# A nanobody against a bacterial PEGA domain-containing protein

Target, the PEGA domain-containing protein: MSQIWSLMAKKSLLITAAGAMLFLSGCAGSTQFGAAKISSDPEGAEVVNLRDNSHLGTTPVNVSFAGDAGTSEFMTIQLRKQGYIDKITTFWVNKRHKTALEADDNAIDISVTLEKTGNN

Starting nanobody: QVQLQESGGGLVQAGGSLRLSCAASGNTSGIILTGWYRQAPGKEREFVAGIFWDGSTVYADSVKGRFTISRDNAKNTVYLQMNSLKPEDTAVYYCAVLTGDPRDSRGQEEYWGQGTQVTVSS

Backbone model:
Amino acid sequence: MSQIWSLMAKKSLLITAAGAMLFLSGCAGSTQFGAAKISSDPEGAEVVNLRDNSHLGTTPVNVSFAGDAGTSEFMTIQLRKQGYIDKITTFWVNKRHKTALEADDNAIDISVTLEKTGNN
Amino acid sequence: QVQLQESGGGLVQAGGSLRLSCAASGNTSGIILTGWYRQAPGKEREFVAGIFWDGSTVYADSVKGRFTISRDNAKNTVYLQMNSLKPEDTAVYYCAVLTGDPRDSRGQEEYWGQGTQVTVSS
Repeated sequence: MSQIWSLMAKKSLLITAAGAMLFLSGCAGSTQFGAAKISSDPEGAEVVNLRDNSHLGTTPVNVSFAGDAGTSEFMTIQLRKQGYIDKITTFWVNKRHKTALEADDNAIDISVTLEKTGNN
Repeated sequence: QVQLQESGGGLVQAGGSLRLSCAASGNTSGIILTGWYRQAPGKEREFVAGIFWDGSTVYADSVKGRFTISRDNAKNTVYLQMNSLKPEDTAVYYCAVLTGDPRDSRGQEEYWGQGTQVTVSS
């Protein structure tokens, strides 16, 4: 299980949202970075990491990861917006950039369309 | 295309237990996650628990330690064992599956059951 996430995702996490960086101390080997930009239609959905129930921010929101070169983060996120059906999606972020800034500049796009709940 | 049928709901006294079942049929080979959601009157539908294709599980904080999700692959059925039930657990419980490639959010699809009522009396 390579899920020591995020060091500390369960610890007193002080950072998230809006370009926040969840930075893990790496093991031996070079540290590399990956990032995703999470967006939704409509915008303004709360993004939750389903694995630990932590709040990642409100769309559009960037999330970033650090760790051993060539490893990947497997993400399961839930998007919530009042009036819309909760949406879960999964994706993989490869850690392949030398700096967090480069990763953020090259973040993969995760775009989610939300569907309204039924009206009566 | 996946069809889901929930069962096992009912009326139970606080402190009691129920086991919900979610039987899946159709093209079940691409299921990434089977989850349980609930919706109480006047509230938004919320995630309760889920089990991934690799067998790992996740739980909402409000149910950790009381609810257990499990899977019988031979029957294509996911169970939610609900113990120590409280009146605030009263809701319609829905089963849903996420299908597709777990590594790539594009092309993933969700399918929902029609729900089963759970009522916990005080």

The nanobody starts on a face made of target strands, including Phe74, Thr76 and the stretch from Lys87 to Trp92, beside a target loop bearing Leu50 and Arg51. Nothing here was measured: structures and binding outcomes are all computed.

Numbering is sequential along each chain, without an antibody numbering scheme. Mutations are always in the binder, and target residues are marked as such. Each trial is compared with the reference, the best design so far.

## CDR3 and the target strand around Thr90

Q: Trial 1 mutates isoleucine 32 to valine, serine 105 to glycine, glutamine 108 to proline and glutamate 110 to leucine. Ile32 grazes target Thr90, while the others line target Lys87 to Thr90 with packing and hydrogen bonds. What happens?

A: The variant is predicted to bind far worse, with no reliable pose. Proline and leucine side chains cannot hydrogen-bond and glycine may loosen the loop, though no single cause is isolated.

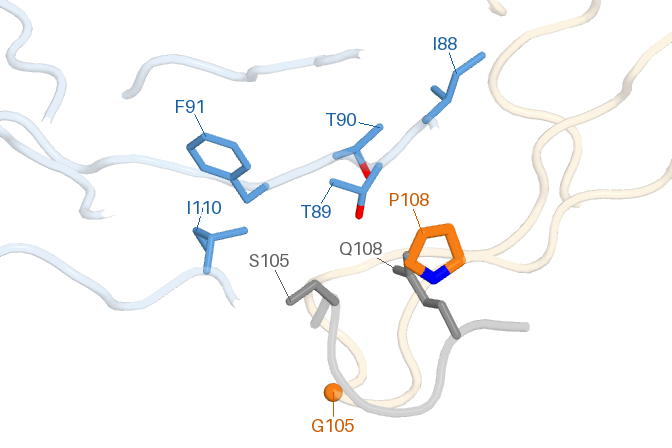
Glutamine 108 to proline and serine 105 to glycine near target Thr89 and Thr90, with old side chains gray, new ones orange and target residues blue. Each close-up shows one of several predicted models, with close polar atoms joined by dashes; the text follows the consensus of the predictions, so the two can differ.

Q: Trial 2 changes serine 56 to glutamate, tyrosine 59 to serine and arginine 103 to valine. Ser56 hydrogen-bonds to target Arg51, Tyr59 brushes target Asn53, and Arg103 lies against target Trp92. How does it fare?

A: The set is computed to be strongly unfavorable, leaving the pose uncertain. Valine may be too short to cover the tryptophan ring.

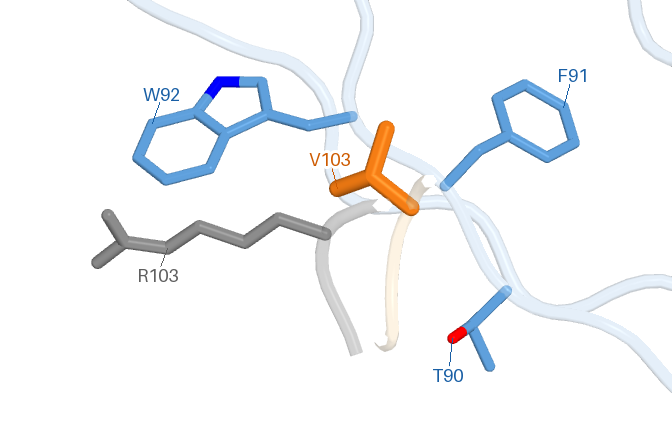
Arginine 103 to valine, overlaid on the reference pose beside target Trp92.

Q: Trial 3 takes isoleucine 32 to valine, tryptophan 53 to arginine, glutamine 108 to aspartate and glutamate 110 to arginine. In order, the originals meet target Thr90, Phe74, Thr89 and Thr90, and Lys87 and Ile88. What is predicted?

A: It is predicted to bind much worse, and no dependable complex emerges. Arg110 could repel target Lys87, and Asp108 lacks glutamine's reach and hydrogen-bond donor.

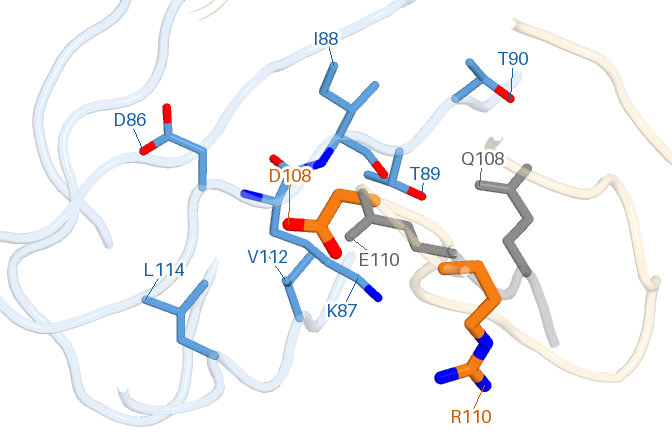
Glutamine 108 to aspartate and glutamate 110 to arginine, overlaid on the reference pose along target Lys87 to Thr90.

Q: Trial 4 mutates valine 58 to leucine, leucine 98 to phenylalanine, aspartate 101 to threonine and glutamate 110 to leucine. Val58 rests on target Leu50 and Arg51, Leu98 on target Ile88, and Glu110 on target Lys87, while Asp101 skims target Thr90. What follows?

A: These mutations are computed to be very unfavorable, with no trustworthy pose. Phe98 may crowd target Ile88, and Leu110 cannot keep glutamate's hydrogen bond to that residue's backbone.

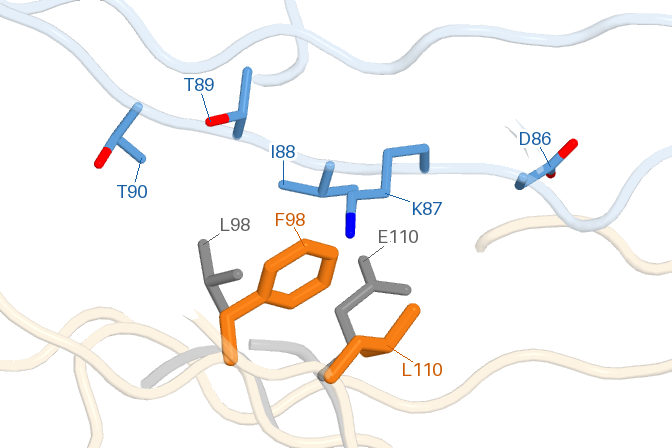
Leucine 98 to phenylalanine and glutamate 110 to leucine, overlaid on the reference pose near target Lys87 and Ile88.

## CDR2 and CDR3, from target Leu50 to Trp92

Q: Trial 5 changes phenylalanine 52 to histidine, leucine 98 to tyrosine and glutamate 110 to tyrosine. Phe52 contacts target Arg51 and Thr76, and the other two contact target Ile88. How do these rings do?

A: The design is predicted to bind far worse and cannot be placed confidently. Two tyrosines may be too bulky beside the strand, and histidine offers less nonpolar surface.

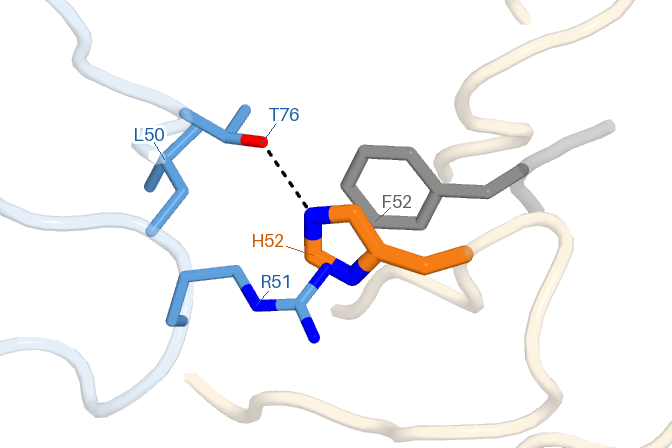
Phenylalanine 52 to histidine near target Arg51 and Thr76.

Q: Trial 6 takes valine 58 to isoleucine, aspartate 101 to glutamate and glutamine 108 to proline. Val58 touches target Leu50 and Arg51, Asp101 grazes target Thr90, and Gln108 hydrogen-bonds to target Thr89 and Thr90. What results?

A: The combination is computed to be highly unfavorable, without a credible pose. The first two mutations are conservative, so suspicion falls on losing Gln108's hydrogen bonds.

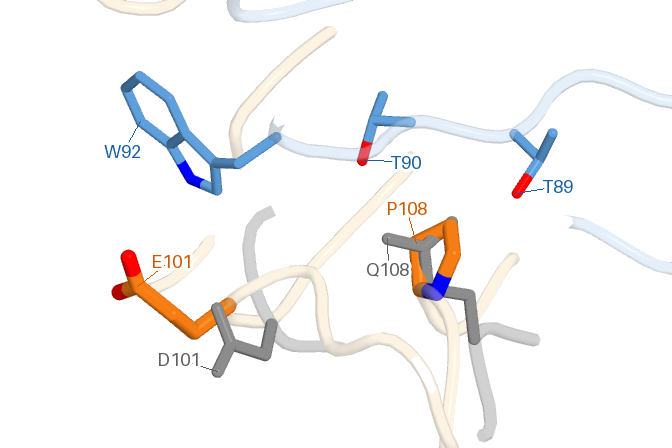
Glutamine 108 to proline and aspartate 101 to glutamate near target Thr89, Thr90 and Trp92.

Q: Trial 7 mutates tyrosine 59 to lysine, proline 102 to threonine and arginine 103 to lysine. Tyr59 brushes target Asn53 and Arg103 covers target Trp92. Pro102 rests on target Phe74, its backbone bonded to target Thr90. Better or worse?

A: It is predicted to bind much worse, and its placement is unresolved. Proline's rigid ring may hold CDR3 in shape against the strand.

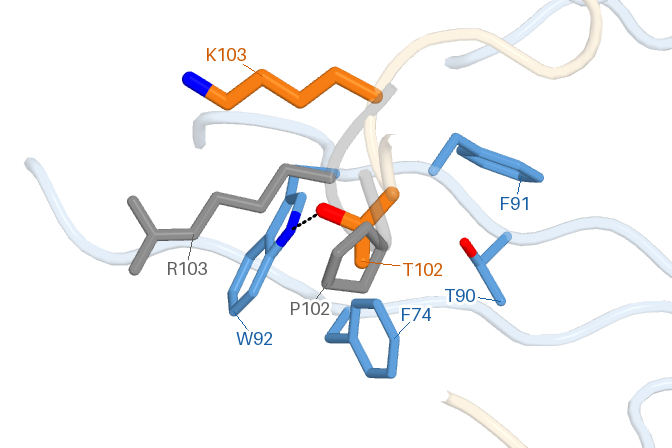
Proline 102 to threonine and arginine 103 to lysine near target Phe74 and Trp92.

Q: Trial 8 changes valine 58 to lysine, leucine 98 to glutamate and serine 105 to lysine. These pack against target Leu50 and Arg51, Ile88, and Thr89, respectively. What do the charges do?

A: They are computed to be strongly unfavorable, yielding no firm pose. Burying charge against nonpolar side chains is probably costly, and Lys58 could also repel target Arg51.

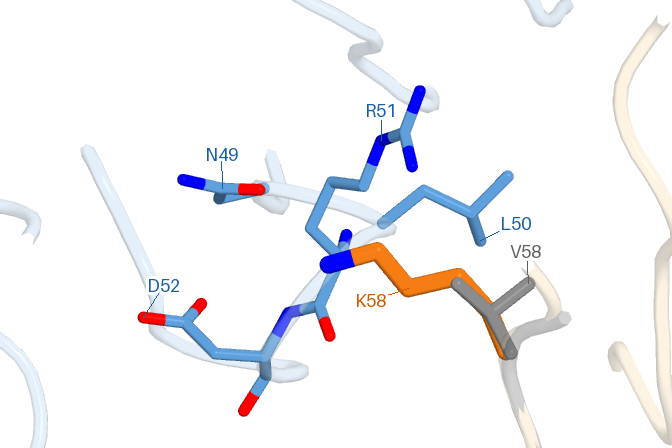
Valine 58 to lysine, overlaid on the reference pose beside target Leu50 and Arg51.

Q: Trial 9 takes phenylalanine 52 to leucine, valine 58 to methionine and arginine 103 to lysine. Phe52 meets target Arg51 and Thr76, Val58 target Leu50 and Arg51, and Arg103 target Trp92. How does it compare?

A: This variant is predicted to bind better and becomes the reference, carrying all three mutations forward. Leu52 packs against target Arg51 and Phe74, and Met58 additionally reaches target Thr76. Lys103 keeps its packing and adds a backbone hydrogen bond with target Trp92, while binder Asp61 meets target Asn53. Flexible nonpolar side chains may fit this patch more closely, but the credit is shared.

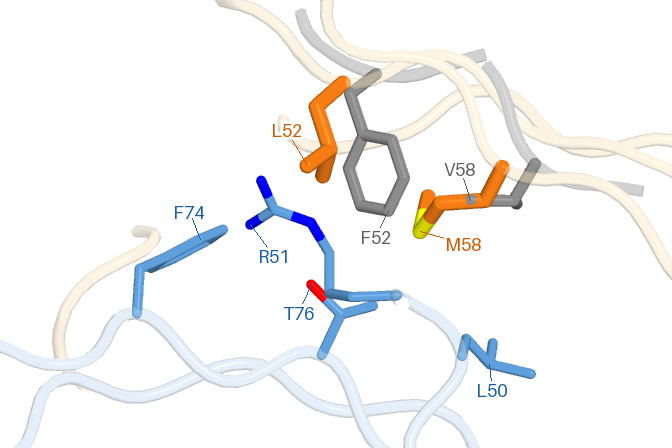
Phenylalanine 52 to leucine and valine 58 to methionine among target Leu50, Arg51, Phe74 and Thr76.

Q: Trial 10 mutates isoleucine 32 to tyrosine, methionine 58 to tryptophan and proline 102 to isoleucine. Ile32 skims target Thr90, and Met58 spans target Leu50, Arg51 and Thr76. Pro102 touches target Phe74 and bonds through its backbone to target Thr90 and Phe91. What does extra bulk do?

A: It is computed to be very unfavorable, with no convincing pose. Tryptophan may not fit where methionine bends, and CDR3 again loses its proline.

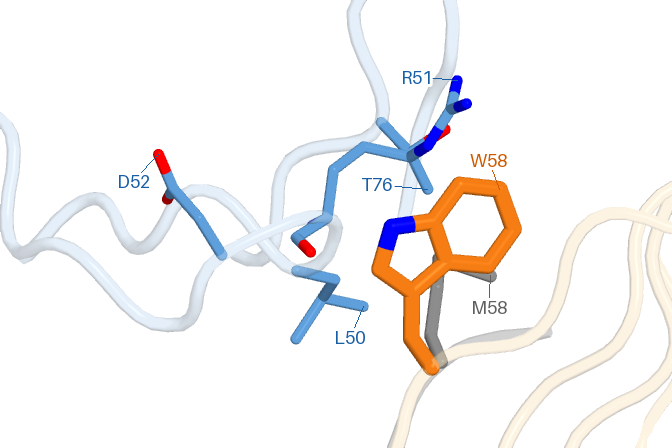
Methionine 58 to tryptophan, overlaid on the reference pose near target Leu50, Arg51 and Thr76.

Q: Trial 11 changes methionine 58 to leucine, tyrosine 59 to arginine and glutamate 110 to glutamine. Met58 has those same contacts, Tyr59's backbone bonds to target Asn53, and Glu110 now only grazes target Lys87 and Ile88. What happens?

A: The design is predicted to bind better, and all three mutations enter the reference. Leu58 keeps only target Leu50, Arg59 retains the backbone bond, and Gln110 has no steady partner. Binder Tyr37 and Trp112 gain packing on target Asp86 and Ile85, while Leu52 loosens. The mutated residues' contacts do not explain the gain.

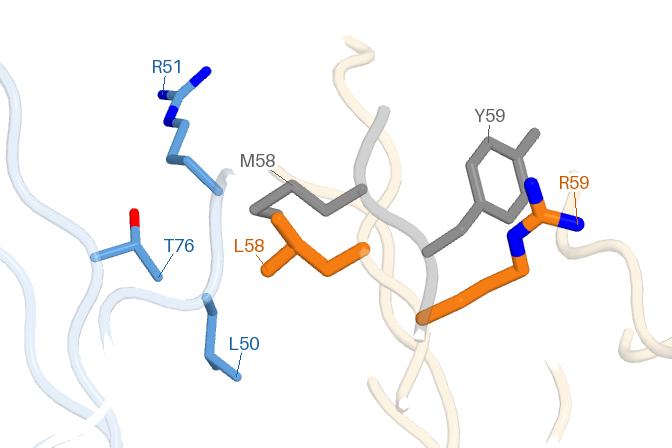
Methionine 58 to leucine and tyrosine 59 to arginine near target Leu50, Arg51 and Thr76.

## The loops around target Phe74 and Thr90

Q: Trial 12 takes isoleucine 32 to valine, leucine 52 to phenylalanine, lysine 103 to arginine and glutamine 108 to proline. Ile32 grazes target Thr90, and Leu52 target Arg51, Phe74 and Thr76. Lys103 holds target Trp92, and Gln108 bonds to target Thr89 and Thr90. What is expected?

A: It is predicted to bind far worse, lacking a reliable pose like the earlier Pro108 variants. Lost hydrogen bonds are again a plausible cause.

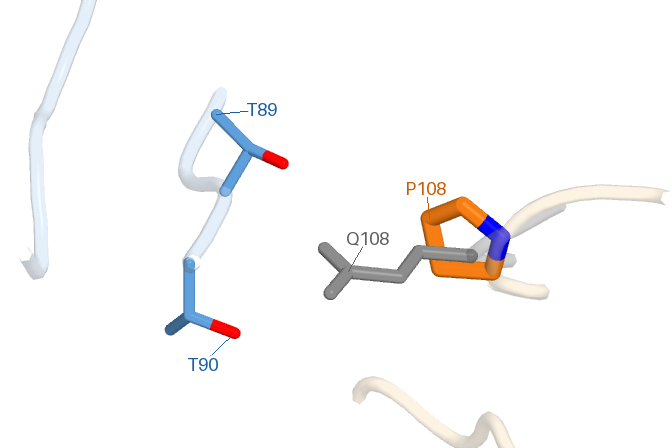
Glutamine 108 to proline, overlaid on the reference pose beside target Thr89 and Thr90.

Q: Trial 13 mutates aspartate 54 to glutamine, leucine 58 to methionine, leucine 98 to glutamine and proline 102 to valine. Asp54 forms a salt bridge with target Arg51, Leu58 touches target Leu50, and Leu98 skims target Ile88 to Thr90. Pro102 meets target Phe74, Thr90 and Phe91. How does it fare?

A: The set is computed to be unfavorable. Val102 preserves the backbone bonds, so proline is not essential for them. Met58 adds target Thr76 and Gln98 bonds to target Ile88's backbone, but Gln54 merely brushes target Phe74. The missing salt bridge may outweigh these gains.

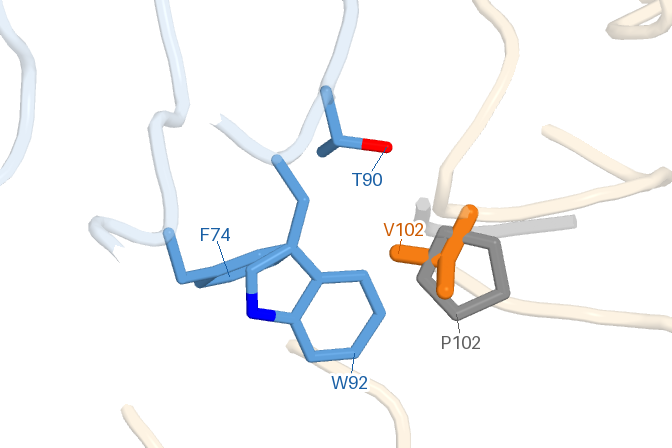
Proline 102 to valine near target Phe74, Thr90 and Trp92.

Q: Trial 14 changes leucine 52 to tyrosine, leucine 58 to tyrosine and lysine 103 to tyrosine. Leu52 lightly touches target Arg51, Phe74 and Thr76, Leu58 rests on target Leu50, and Lys103 holds target Trp92. What follows?

A: The variant is predicted to bind much worse. Tyr52 hydrogen-bonds to target Thr76, Tyr58 moves to target Arg51, and Tyr103 packs on target Phe74 and Trp92 without the backbone bond. The rings seem to displace the nanobody: binder Leu33 leaves target Ile88, and binder Glu44 gains a salt bridge with target Arg80 but nears the like-charged target Glu46.

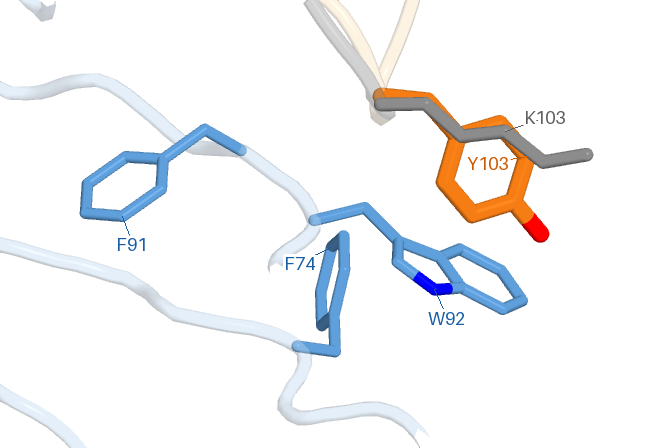
Lysine 103 to tyrosine near target Phe74 and Trp92.

Q: Trial 15 takes isoleucine 32 to lysine, leucine 52 to phenylalanine and serine 56 to threonine. All touch lightly: Ile32 on target Thr90, Leu52 around target Phe74, and Ser56 on target Arg51. What results?

A: Together they are computed to be strongly unfavorable. Phe52 packs against target Phe74, but Lys32 and Thr56 find no steady partner. Binder Tyr37 and Phe47 lose target Asp86, suggesting that loop changes can unsettle the framework's fit.

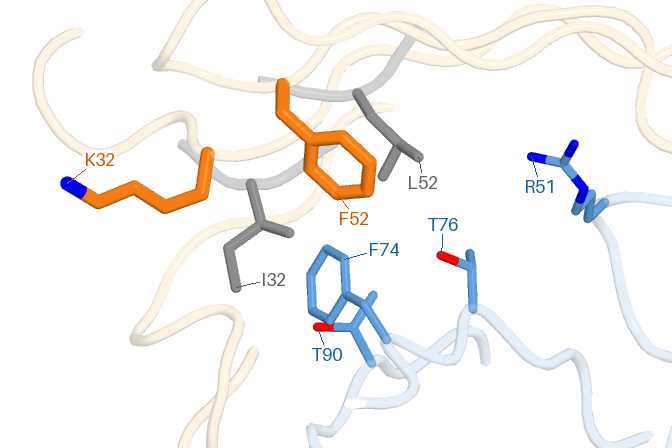
Leucine 52 to phenylalanine and isoleucine 32 to lysine near target Phe74 and Thr90.

Q: Trial 16 mutates isoleucine 32 to valine, lysine 103 to arginine and aspartate 104 to tyrosine. Ile32 grazes target Thr90, Lys103 holds target Trp92, and Asp104 skims target Thr90 and Phe91. What is the effect?

A: Predicted binding is about the same, and the reference stays. Val32 packs on target Thr90, Arg103 reproduces lysine's contacts, and Tyr104 remains peripheral. This tolerance suggests that Val32 and Arg103 were not the main trouble in trial 12.

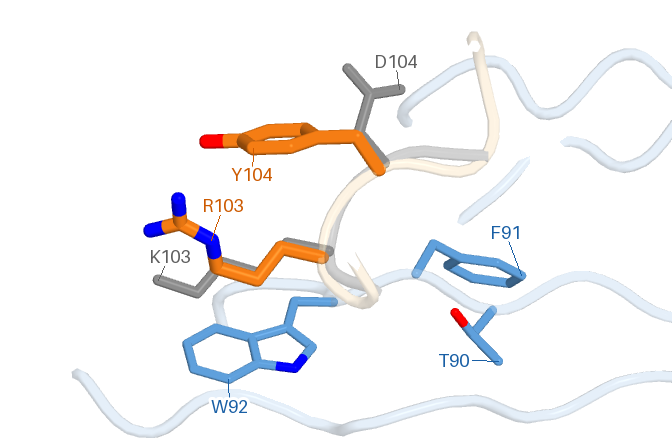
Lysine 103 to arginine and aspartate 104 to tyrosine beside target Thr90, Phe91 and Trp92.

Q: Trial 17 changes leucine 58 to lysine, arginine 59 to tyrosine, lysine 103 to arginine and glutamine 108 to aspartate. In order, the originals contact target Leu50, Asn53, Trp92, and Thr89 and Thr90. Better or worse?

A: It is predicted to bind far worse, with no dependable pose. Lys58 and Asp108 each appeared in an earlier poor variant, and either charge could be responsible.

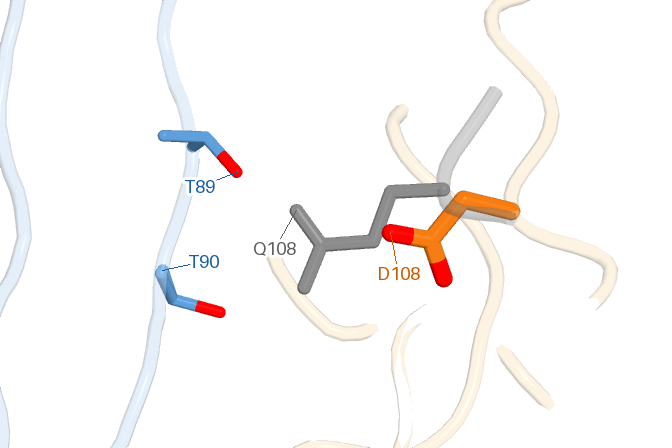
Glutamine 108 to aspartate, overlaid on the reference pose beside target Thr89 and Thr90.

Q: Trial 18 takes serine 29 to phenylalanine, tryptophan 53 to tyrosine, leucine 58 to methionine and serine 105 to threonine. Ser29 has no steady partner, Trp53 grazes target Phe74, and Leu58 rests on target Leu50. Ser105 packs on target Thr89 and Ile110 and pairs backbones with target Thr90. How does it compare?

A: The set is computed to be favorable, and all four mutations are kept. Tyr53 packs against target Phe74, Met58 regains target Arg51 and Thr76, and Thr105 hydrogen-bonds to target Thr89 and the backbone of target Thr90. Phe29 finds no steady contact. Binder Tyr37 and Arg45 gain bonds to target Gln78 and Arg80, while binder Glu44 and Phe47 give up other contacts. Closer packing and threonine's hydroxyl may both contribute.

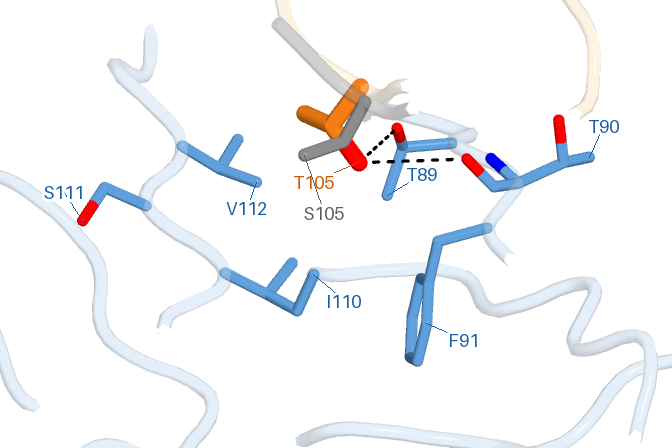
Serine 105 to threonine near target Thr89, Thr90 and Ile110.

## The whole interface

The trial 18 design is the best overall, predicted to bind far better than the start through a confidently modelled interface.

Final nanobody: QVQLQESGGGLVQAGGSLRLSCAASGNTFGIILTGWYRQAPGKEREFVAGILYDGSTMRADSVKGRFTISRDNAKNTVYLQMNSLKPEDTAVYYCAVLTGDPKDTRGQEQYWGQGTQVTVSS

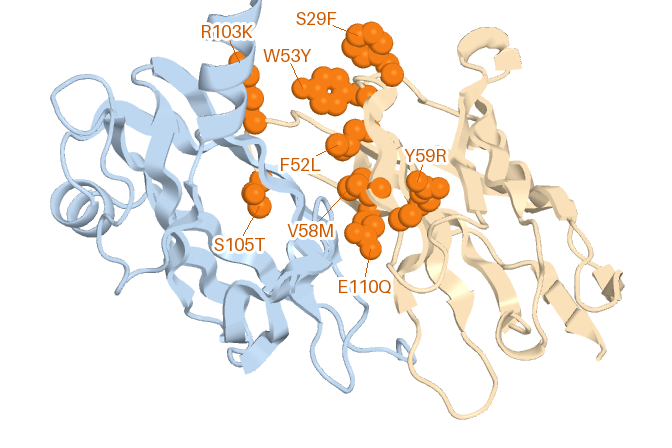
The final complex, with the target pale blue, the binder pale orange and side chains that differ from the start as orange spheres.

The predictions favor a CDR3 that hydrogen-bonds along the target strand from Asp86 to Phe91. That means glutamine at 108, a small hydroxyl-bearing residue at 105 and, in the final design, glutamine at 110. Pro102 sits against target Phe74, and lysine or arginine at 103 covers target Trp92.

Nonpolar packing supports these bonds. Binder Leu33, Tyr37 and Leu98 surround target Ile88, Leu52 and Tyr53 meet target Phe74, and methionine or leucine at 58 rests on target Leu50. Framework Tyr37, Glu44 and Asp61 add polar contacts with target Gln78, Arg80 and Asn53.

The predictions disfavor designs that replace Gln108 or Pro102, put charge or rings at 58 or 98, or remove Asp54's charge near target Arg51. Because mutations always came in groups, each of these preferences remains an inference.